# Substitutions in a nanobody against a PaaX family protein

A tryptophan, with its broad indole ring, stood out among the aromatic, aliphatic and charged side chains of the helical site examined here. The target was a PaaX family transcriptional regulator C-terminal domain-containing protein from Actinomycetes, possibly represented by just one domain. Every structure and binding outcome below was predicted, and none was tested experimentally.

Target sequence: MQAGQARRVDPAGSAGEERDLIAQAWDLAAIRPLFTDFVERFAGLDPATDEDAFVARLRMVHAWRLVFDRDPRLPVEFLPPDWPGTAATDLFIDNWLTWYEAADRWWRGLCAG

Starting nanobody: QVKLEESGGGLVQAGGSLRLSCAASGSVDEILLMGWFRQAPGKEREFVADISIARGRTYYADSVKGRFTIYRDNYKNTVYLQMNSLKPEDTAVYYCNALEMRIVRDYWGQGTQVTVSS

A model of the two together, with the target as the first chain:
């Protein structure tokens, strides 16, 4: 299901209406800060302990779920240059993989009892 | 739901090569990462290699860098692990893994045995 199916109509018509329509259908200006805030929040984190890695991973997943439903998932050629969704996705992957072993150790320790 | 089907494991002499395959089916449009983990007897499961499905970016554990190559098919639902210059310490059960992004859930294959004899 594509976000922004509700149409915004400007019945007055004007120069620039067509170039704004795609952005307003998805409201890219409102979506951009969701991704830049994600990057700012999670870049450069270096969890010191296995518990810290587990918690950082949970917080990142929770934040990502809130952003994911707003992502238009347009092909890159239809997005502005430097669209922050790419950076946010790469950061998510980098952190996910970097923190995986520490977080898994903590979880297994809790399950063992 | 994602289902993962692995193949390509077996017995090989040290210095040899194997290619593992993992085919994903089901809700494959939402897969972010596919790749491989391995577990040797008496050891913890460890990361081997991943590939980002949309962008093709690859990630490798230091222990396999330069020897293993991960890649995907054109339809992004099958991932391969080319394992060259195999060593006895590569002996393990290799598990395919997929990370699905809508609910951020891991899916695992049942594993395929790779045995490297000296």
């Amino acid at each position: 299901m594509q976000a922004g199916q509700a149409r915004r109509v400007d019945p007055a018509g004007s120069a620039g209406e067509e170039r704004d329509l795609i952005a307003q259908a998805w409201d890219l200006a409102a979506i951009r800060p969701l991704f830049t805030d994600f990057v700012e929040r999670f870049a450069g984190l270096d969890p010191a302990t296995d518990e810290d890695a587990f918690v950082a991973r949970l917080r990142m997943v929770h934040a990502w779920r809130l952003v994911f439903d707003r992502d238009p998932r347009l092909p890159v050629e239809f997005l502005p240059p430097d669209w922050p969704g790419t950076a946010a996705t790469d950061l998510f992957i980098d952190n996910w993989l970097t923190w995986y072993e520490a977080a898994d150790r903590w979880w297994r320790g809790l399950c063992a009892g | 739901q994602v289902k993962l089907e692995e193949s390509g494991g077996g017995l090989v002499q040290a210095g040899g090569s194997l290619r593992l395959s993992c085919a994903a089916s089901g809700s494959v449009d939402e897969i972010l990462l596919m790749g491989w983990f391995r577990q040797a007897p008496g050891k913890e499961r460890e990361f081997v290699a991943d590939i980002s499905i949309a962008r093709g970016r690859t990630y490798y554990a230091d222990s396999v860098k330069g020897r293993f190559t991960i890649y995907r098919d054109n339809y992004k639902n099958t991932v391969y692990l080319q394992m060259n210059s195999l060593k006895p310490e590569d002996t393990a059960v290799y598990y395919c893994n997929a990370l699905e992004m809508r609910i951020v859930r891991d899916y695992w294959g049942q594993g395929t045995q790779v045995t490297v004899s000296s």

Numbering runs sequentially along each chain and follows no antibody scheme. The starting nanobody had no reliable docking pose. Each trial was made on, and compared with, the best design so far, the incumbent.

## D106E

The interaction made by the D106E variant was predicted to gain greatly in strength over the starting design. The nanobody now took up a defined pose, with E106 in CDR3 lying against target W96 and Y100 and hydrogen bonding to the tyrosine. Glutamate carries the same charge as aspartate on an arm one methylene longer, which probably supplied both reach and some surface for the rings. This variant became the incumbent.

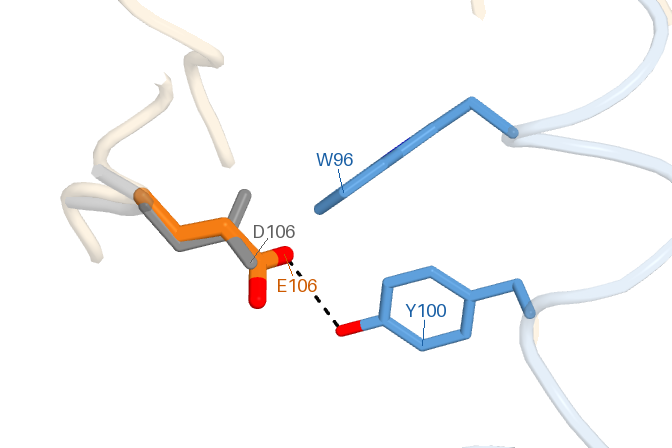
D106E beside target W96 and Y100, with the old side chain gray, the new one orange and target residues blue. Here and below, any dashes link polar atoms that lie close in one sampled model; the description keeps to bonds found in a majority of the models.

## L99I

For the L99I variant, predicted affinity fell steeply relative to the incumbent. L99 in CDR3 had rested on target W96, and with isoleucine no dependable pose remained. The two residues are isomers, so shape was the likely issue: branching next to the backbone may have spoiled the fit or the loop conformation.

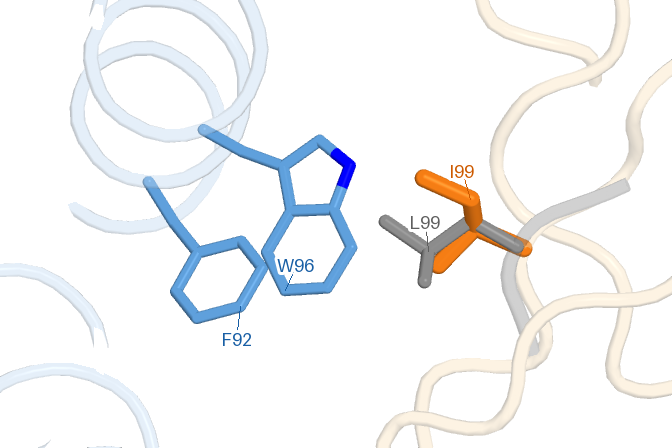
L99I with target F92 and W96.

## M101F/V104P

As far as binding the target went, M101F/V104P was predicted to be detrimental. Within CDR3, F101 kept the methionine's backbone hydrogen bond to target W64 and its packing on F68, adding packing on W64 and R73. V104 had touched target V61, W64, F92 and W96, whereas proline missed W96. Elsewhere, binder E30 gained a salt bridge to target R73, and binder D50 met target L97. The lost tryptophan contact or a stiffened loop could have been responsible, but this trial could not separate the substitutions.

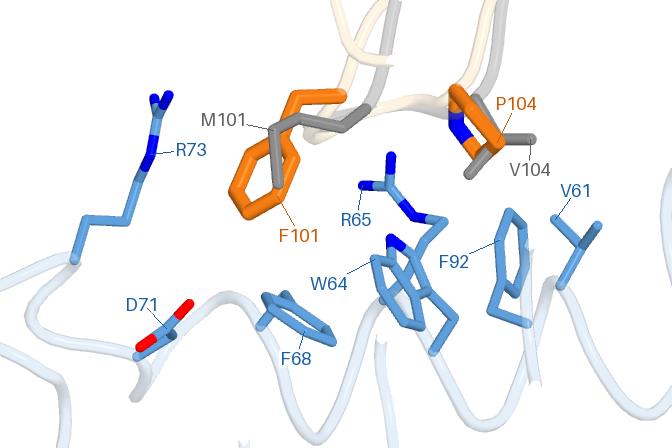
M101F/V104P among target V61, W64, R65, F68, D71, R73 and F92.

## L99D

Modelled binding after L99D was much weaker. The CDR3 leucine's contact with target W96 gave way to a complex that could not be placed reliably. A short carboxylate is costly to remove from water and would presumably make a poor partner for the indole face.

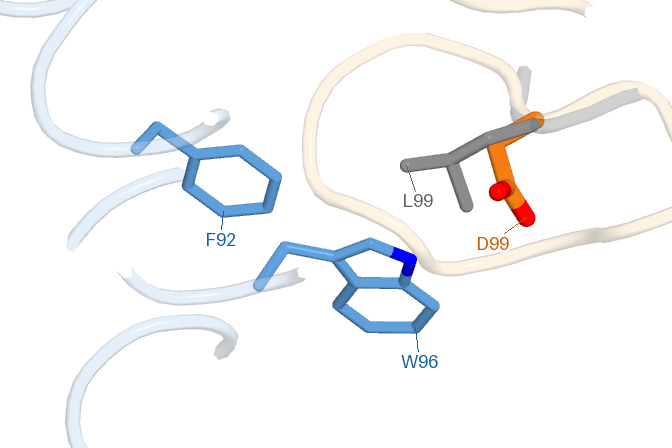
L99D laid onto the incumbent's pose, with target F92 and W96.

## M101I

The M101I variant's interaction was predicted to keep roughly the incumbent's strength. Isoleucine lost the backbone hydrogen bond to target W64 but packed against both W64 and F68. Nonpolar contact with these rings apparently sufficed at this CDR3 position. With no gain, the incumbent kept its methionine.

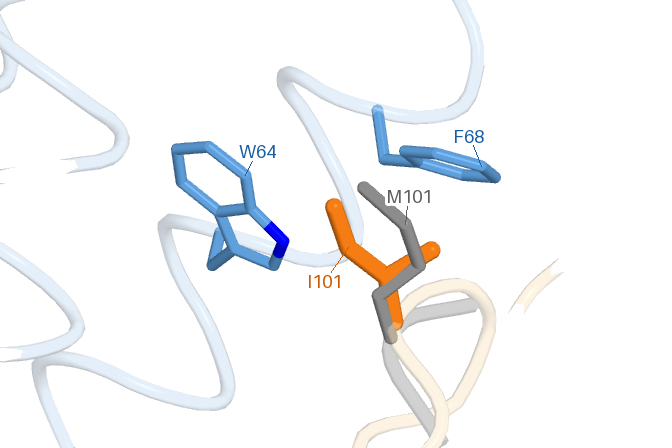
M101I next to target W64 and F68.

## R55T

For the R55T variant, computed affinity fell. R55 in CDR2 had lain against target D90 and formed a salt bridge with it, while the short, uncharged threonine made no persistent contact. Binder M101 also lost its hydrogen bond to target W64, and binder E30 paired with target R73. Since M101I had shed that hydrogen bond harmlessly, the missing D90 salt bridge was the likelier cause.

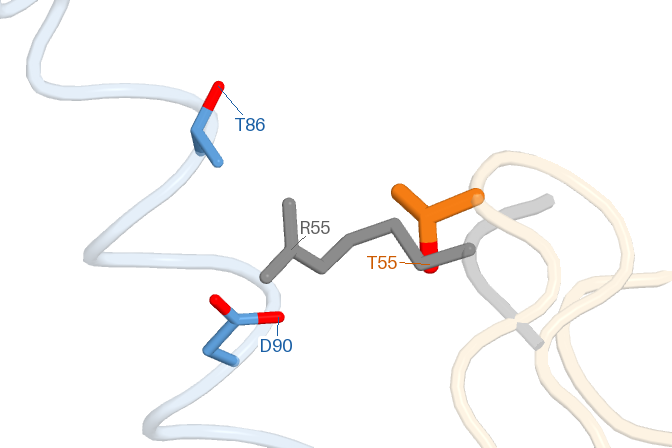
R55T with target T86 and D90.

## L99D/V104Y

The L99D/V104Y pair was predicted to be severely detrimental to binding. These two CDR3 positions had both contacted target W96, with V104 also reaching V61, W64 and F92, and the variant had no trustworthy pose. L99D alone had already done as much, so nothing could be concluded about tyrosine at 104.

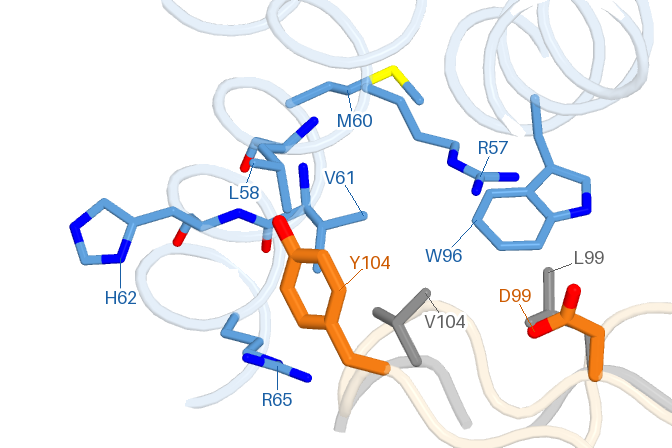
L99D/V104Y laid onto the incumbent's pose, with target R57, L58, M60, V61, H62, R65 and W96.

## L99F/R102N

Binding after L99F/R102N was predicted to be far weaker. In the incumbent's CDR3, L99 met target W96, and R102 lay on target F68 near the like charge of R73. Asparagine removed that charge, yet the variant failed to dock convincingly. The earlier sensitivity of position 99 made phenylalanine a suspect, though asparagine could have contributed.

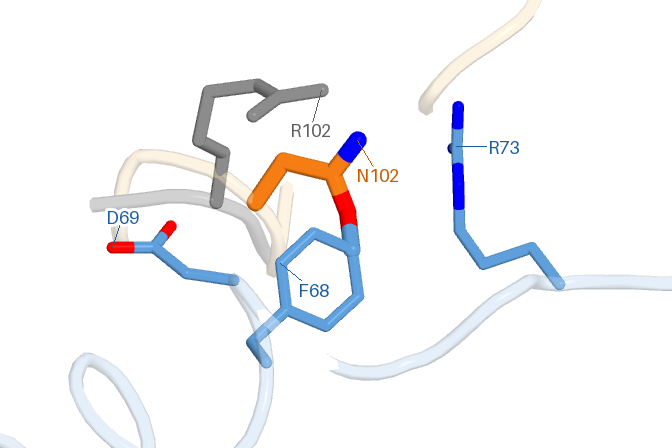
The R102N substitution with target F68, D69 and R73.

## I103T

The interaction made by the I103T variant gained predicted strength over the incumbent. Both residues at this CDR3 position hydrogen bonded to target R65 through the backbone. Binder E30 acquired a salt bridge to target R73 and binder D50 touched target L97, but both contacts had also appeared in the weaker M101F/V104P, so they did not readily explain the gain. Threonine may simply have suited a position where isoleucine's nonpolar side chain had no target partner. I103T joined D106E in the incumbent.

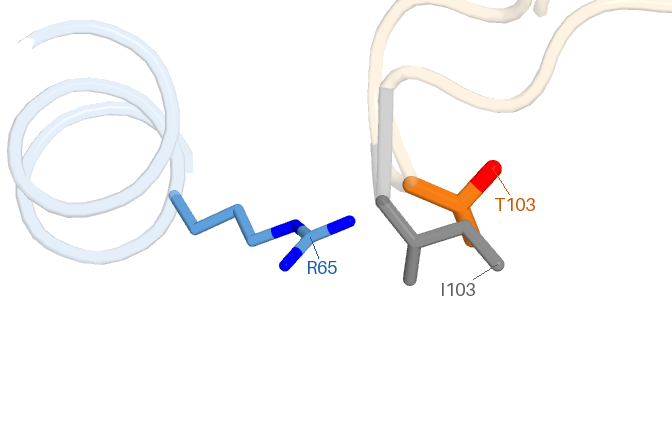
I103T beside target R65.

## L33Y

For the L33Y variant, predicted affinity dropped. L33 in CDR1 had packed on target I93. Tyrosine contacted W96 and L97 instead, hydrogen bonding to the tryptophan. In the framework, E44 met target R105, and E46 came near the like-charged target E101. The larger ring may have traded a good aliphatic fit for contacts worth less, despite the new hydrogen bond.

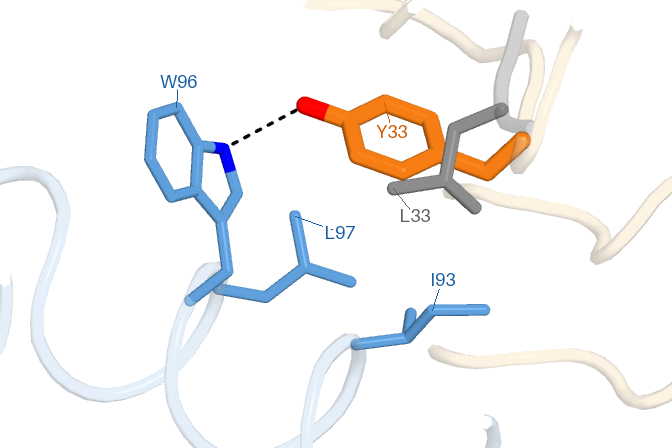
L33Y among target I93, W96 and L97.

## L32D

As far as modelled binding went, L32D was about neutral. The CDR1 leucine had touched target F92 and I93, whereas aspartate had no lasting partner. Binder M101 exchanged target F68 for T89 and F92, and binder E44 met target R105. The methionine may have covered some of the vacated surface. The incumbent retained L32.

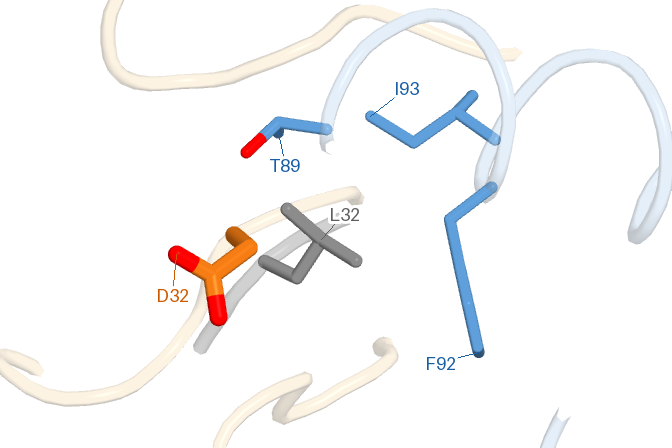
L32D with target T89, F92 and I93.

## R55Y/L99Y

Predicted binding after R55Y/L99Y was much weaker. R55 in CDR2 had contacted target T86 and paired with D90, while L99 in CDR3 had sat on W96. With two tyrosines, no reliable pose emerged. Both positions had suffered from single substitutions, so either could have been responsible.

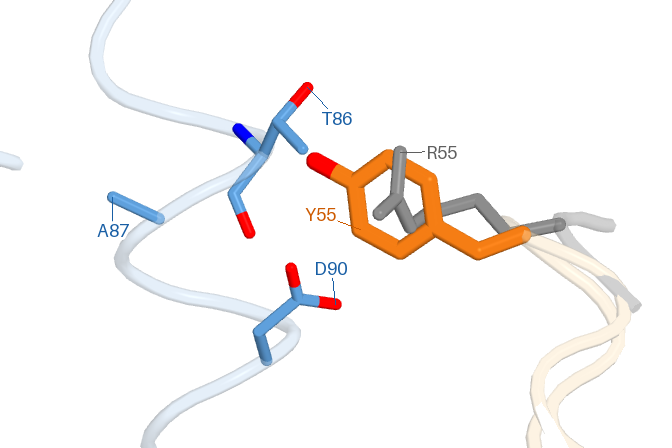
R55Y laid onto the incumbent's pose, with target T86, A87 and D90.

## M101F

The M101F variant was predicted to hold about the incumbent's strength. Phenylalanine preserved the backbone hydrogen bond to target W64 and the packing on W64 and F68, and also reached R73. Framework E44 and E46 again approached target R105 and E101, respectively. This tolerance pointed to proline as the liability in M101F/V104P, although that trial had lacked I103T. Methionine stayed.

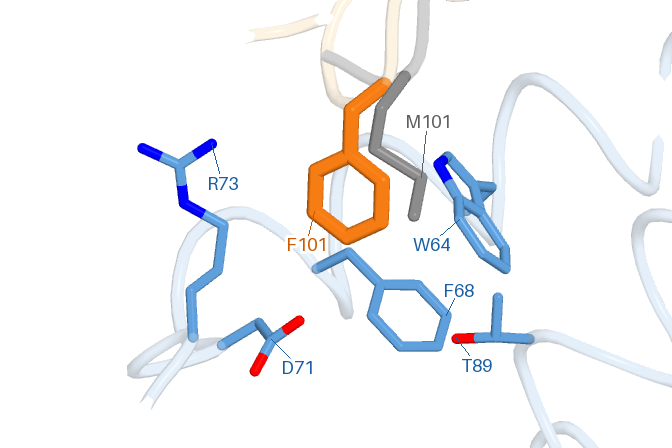
M101F among target W64, F68, D71, R73 and T89.

## D50A/R102K

For the D50A/R102K variant, predicted affinity rose. D50 in CDR2 had pressed against target L97, which alanine only grazed. In CDR3, lysine kept the arginine's contact with target F68 without its close approach to R73. Framework W108 gained target Y100 and E44 gained R105, while E46 neared the like-charged E101. Removing a carboxylate from beside a leucine or easing repulsion between cations could each have helped. Both substitutions were carried forward.

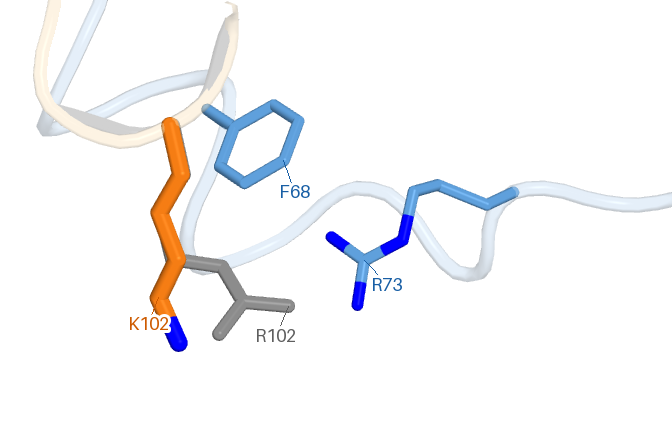
The R102K substitution with target F68 and R73.

## K102R

For binding the target, K102R was computed to be essentially neutral. The restored CDR3 arginine lay on target F68, as lysine had. Because this variant retained D50A, the alanine was probably the main source of the preceding gain. The incumbent kept K102.

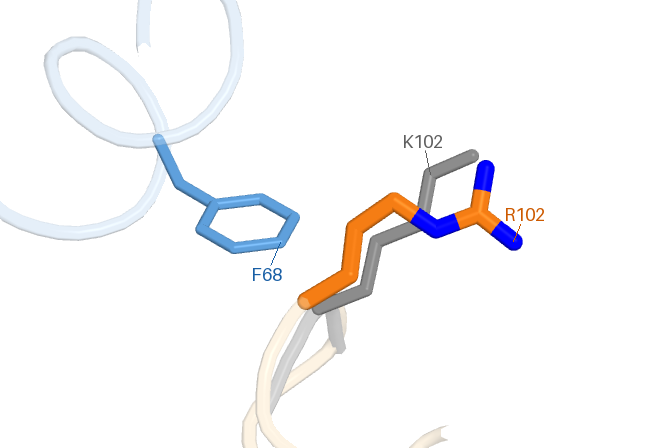
K102R against target F68.

## E30W

Modelled binding after E30W was about the same. The CDR1 glutamate had only brushed target F68, whereas tryptophan packed on F68 and R73. Binder M101 gained packing on target W64, and binder E44 lost it on R105. The added aromatic contact brought no evident net benefit, and the substitution was not kept.

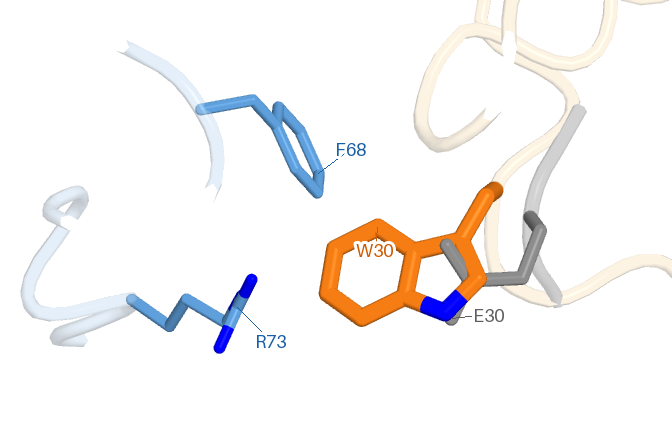
E30W beside target F68 and R73.

## The resulting design and the target's preferences

The best design carried D50A/R102K/I103T/D106E, and its predicted binding was far stronger than that of the start, with a confidently modelled interface.

Final nanobody: QVKLEESGGGLVQAGGSLRLSCAASGSVDEILLMGWFRQAPGKEREFVAAISIARGRTYYADSVKGRFTIYRDNYKNTVYLQMNSLKPEDTAVYYCNALEMKTVREYWGQGTQVTVSS

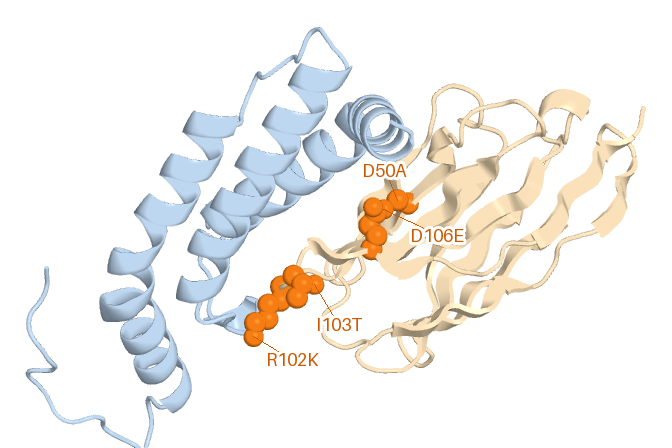
The whole final complex, with the target pale blue, the nanobody pale orange and side chains that differ from the start as orange spheres.

The predictions favored a close fit around target W96 and Y100. That meant glutamate at binder 106 to reach both rings, leucine at 99 on W96, and valine at 104 against V61, F92 and W96. Framework F37 and W108 also covered Y100. Beside target I93 and L97, the preference was for leucine at binder 33 and, by inference, a small uncharged residue at 50.

Complementary charges accompanied this packing. Binder R55 paired with target D90 and was worth preserving. Untested salt bridges joined binder R57 to target D90 and D94, binder R45 to target D104, and binder E44 to target R105. The region around target W64 and F68 was more permissive, accepting methionine, isoleucine or phenylalanine at binder 101 and either lysine or arginine at 102. Threonine was preferred to isoleucine at 103, while the substitutions at 30 and 32 made little difference.

Above all, the predictions argued against disturbing binder L99, even with its isomer. They also disfavored losing the arginine at 55, placing tyrosine at 33 and, less certainly, putting proline at 104 or aspartate at 50. Additional contacts alone were no guarantee of better predicted binding.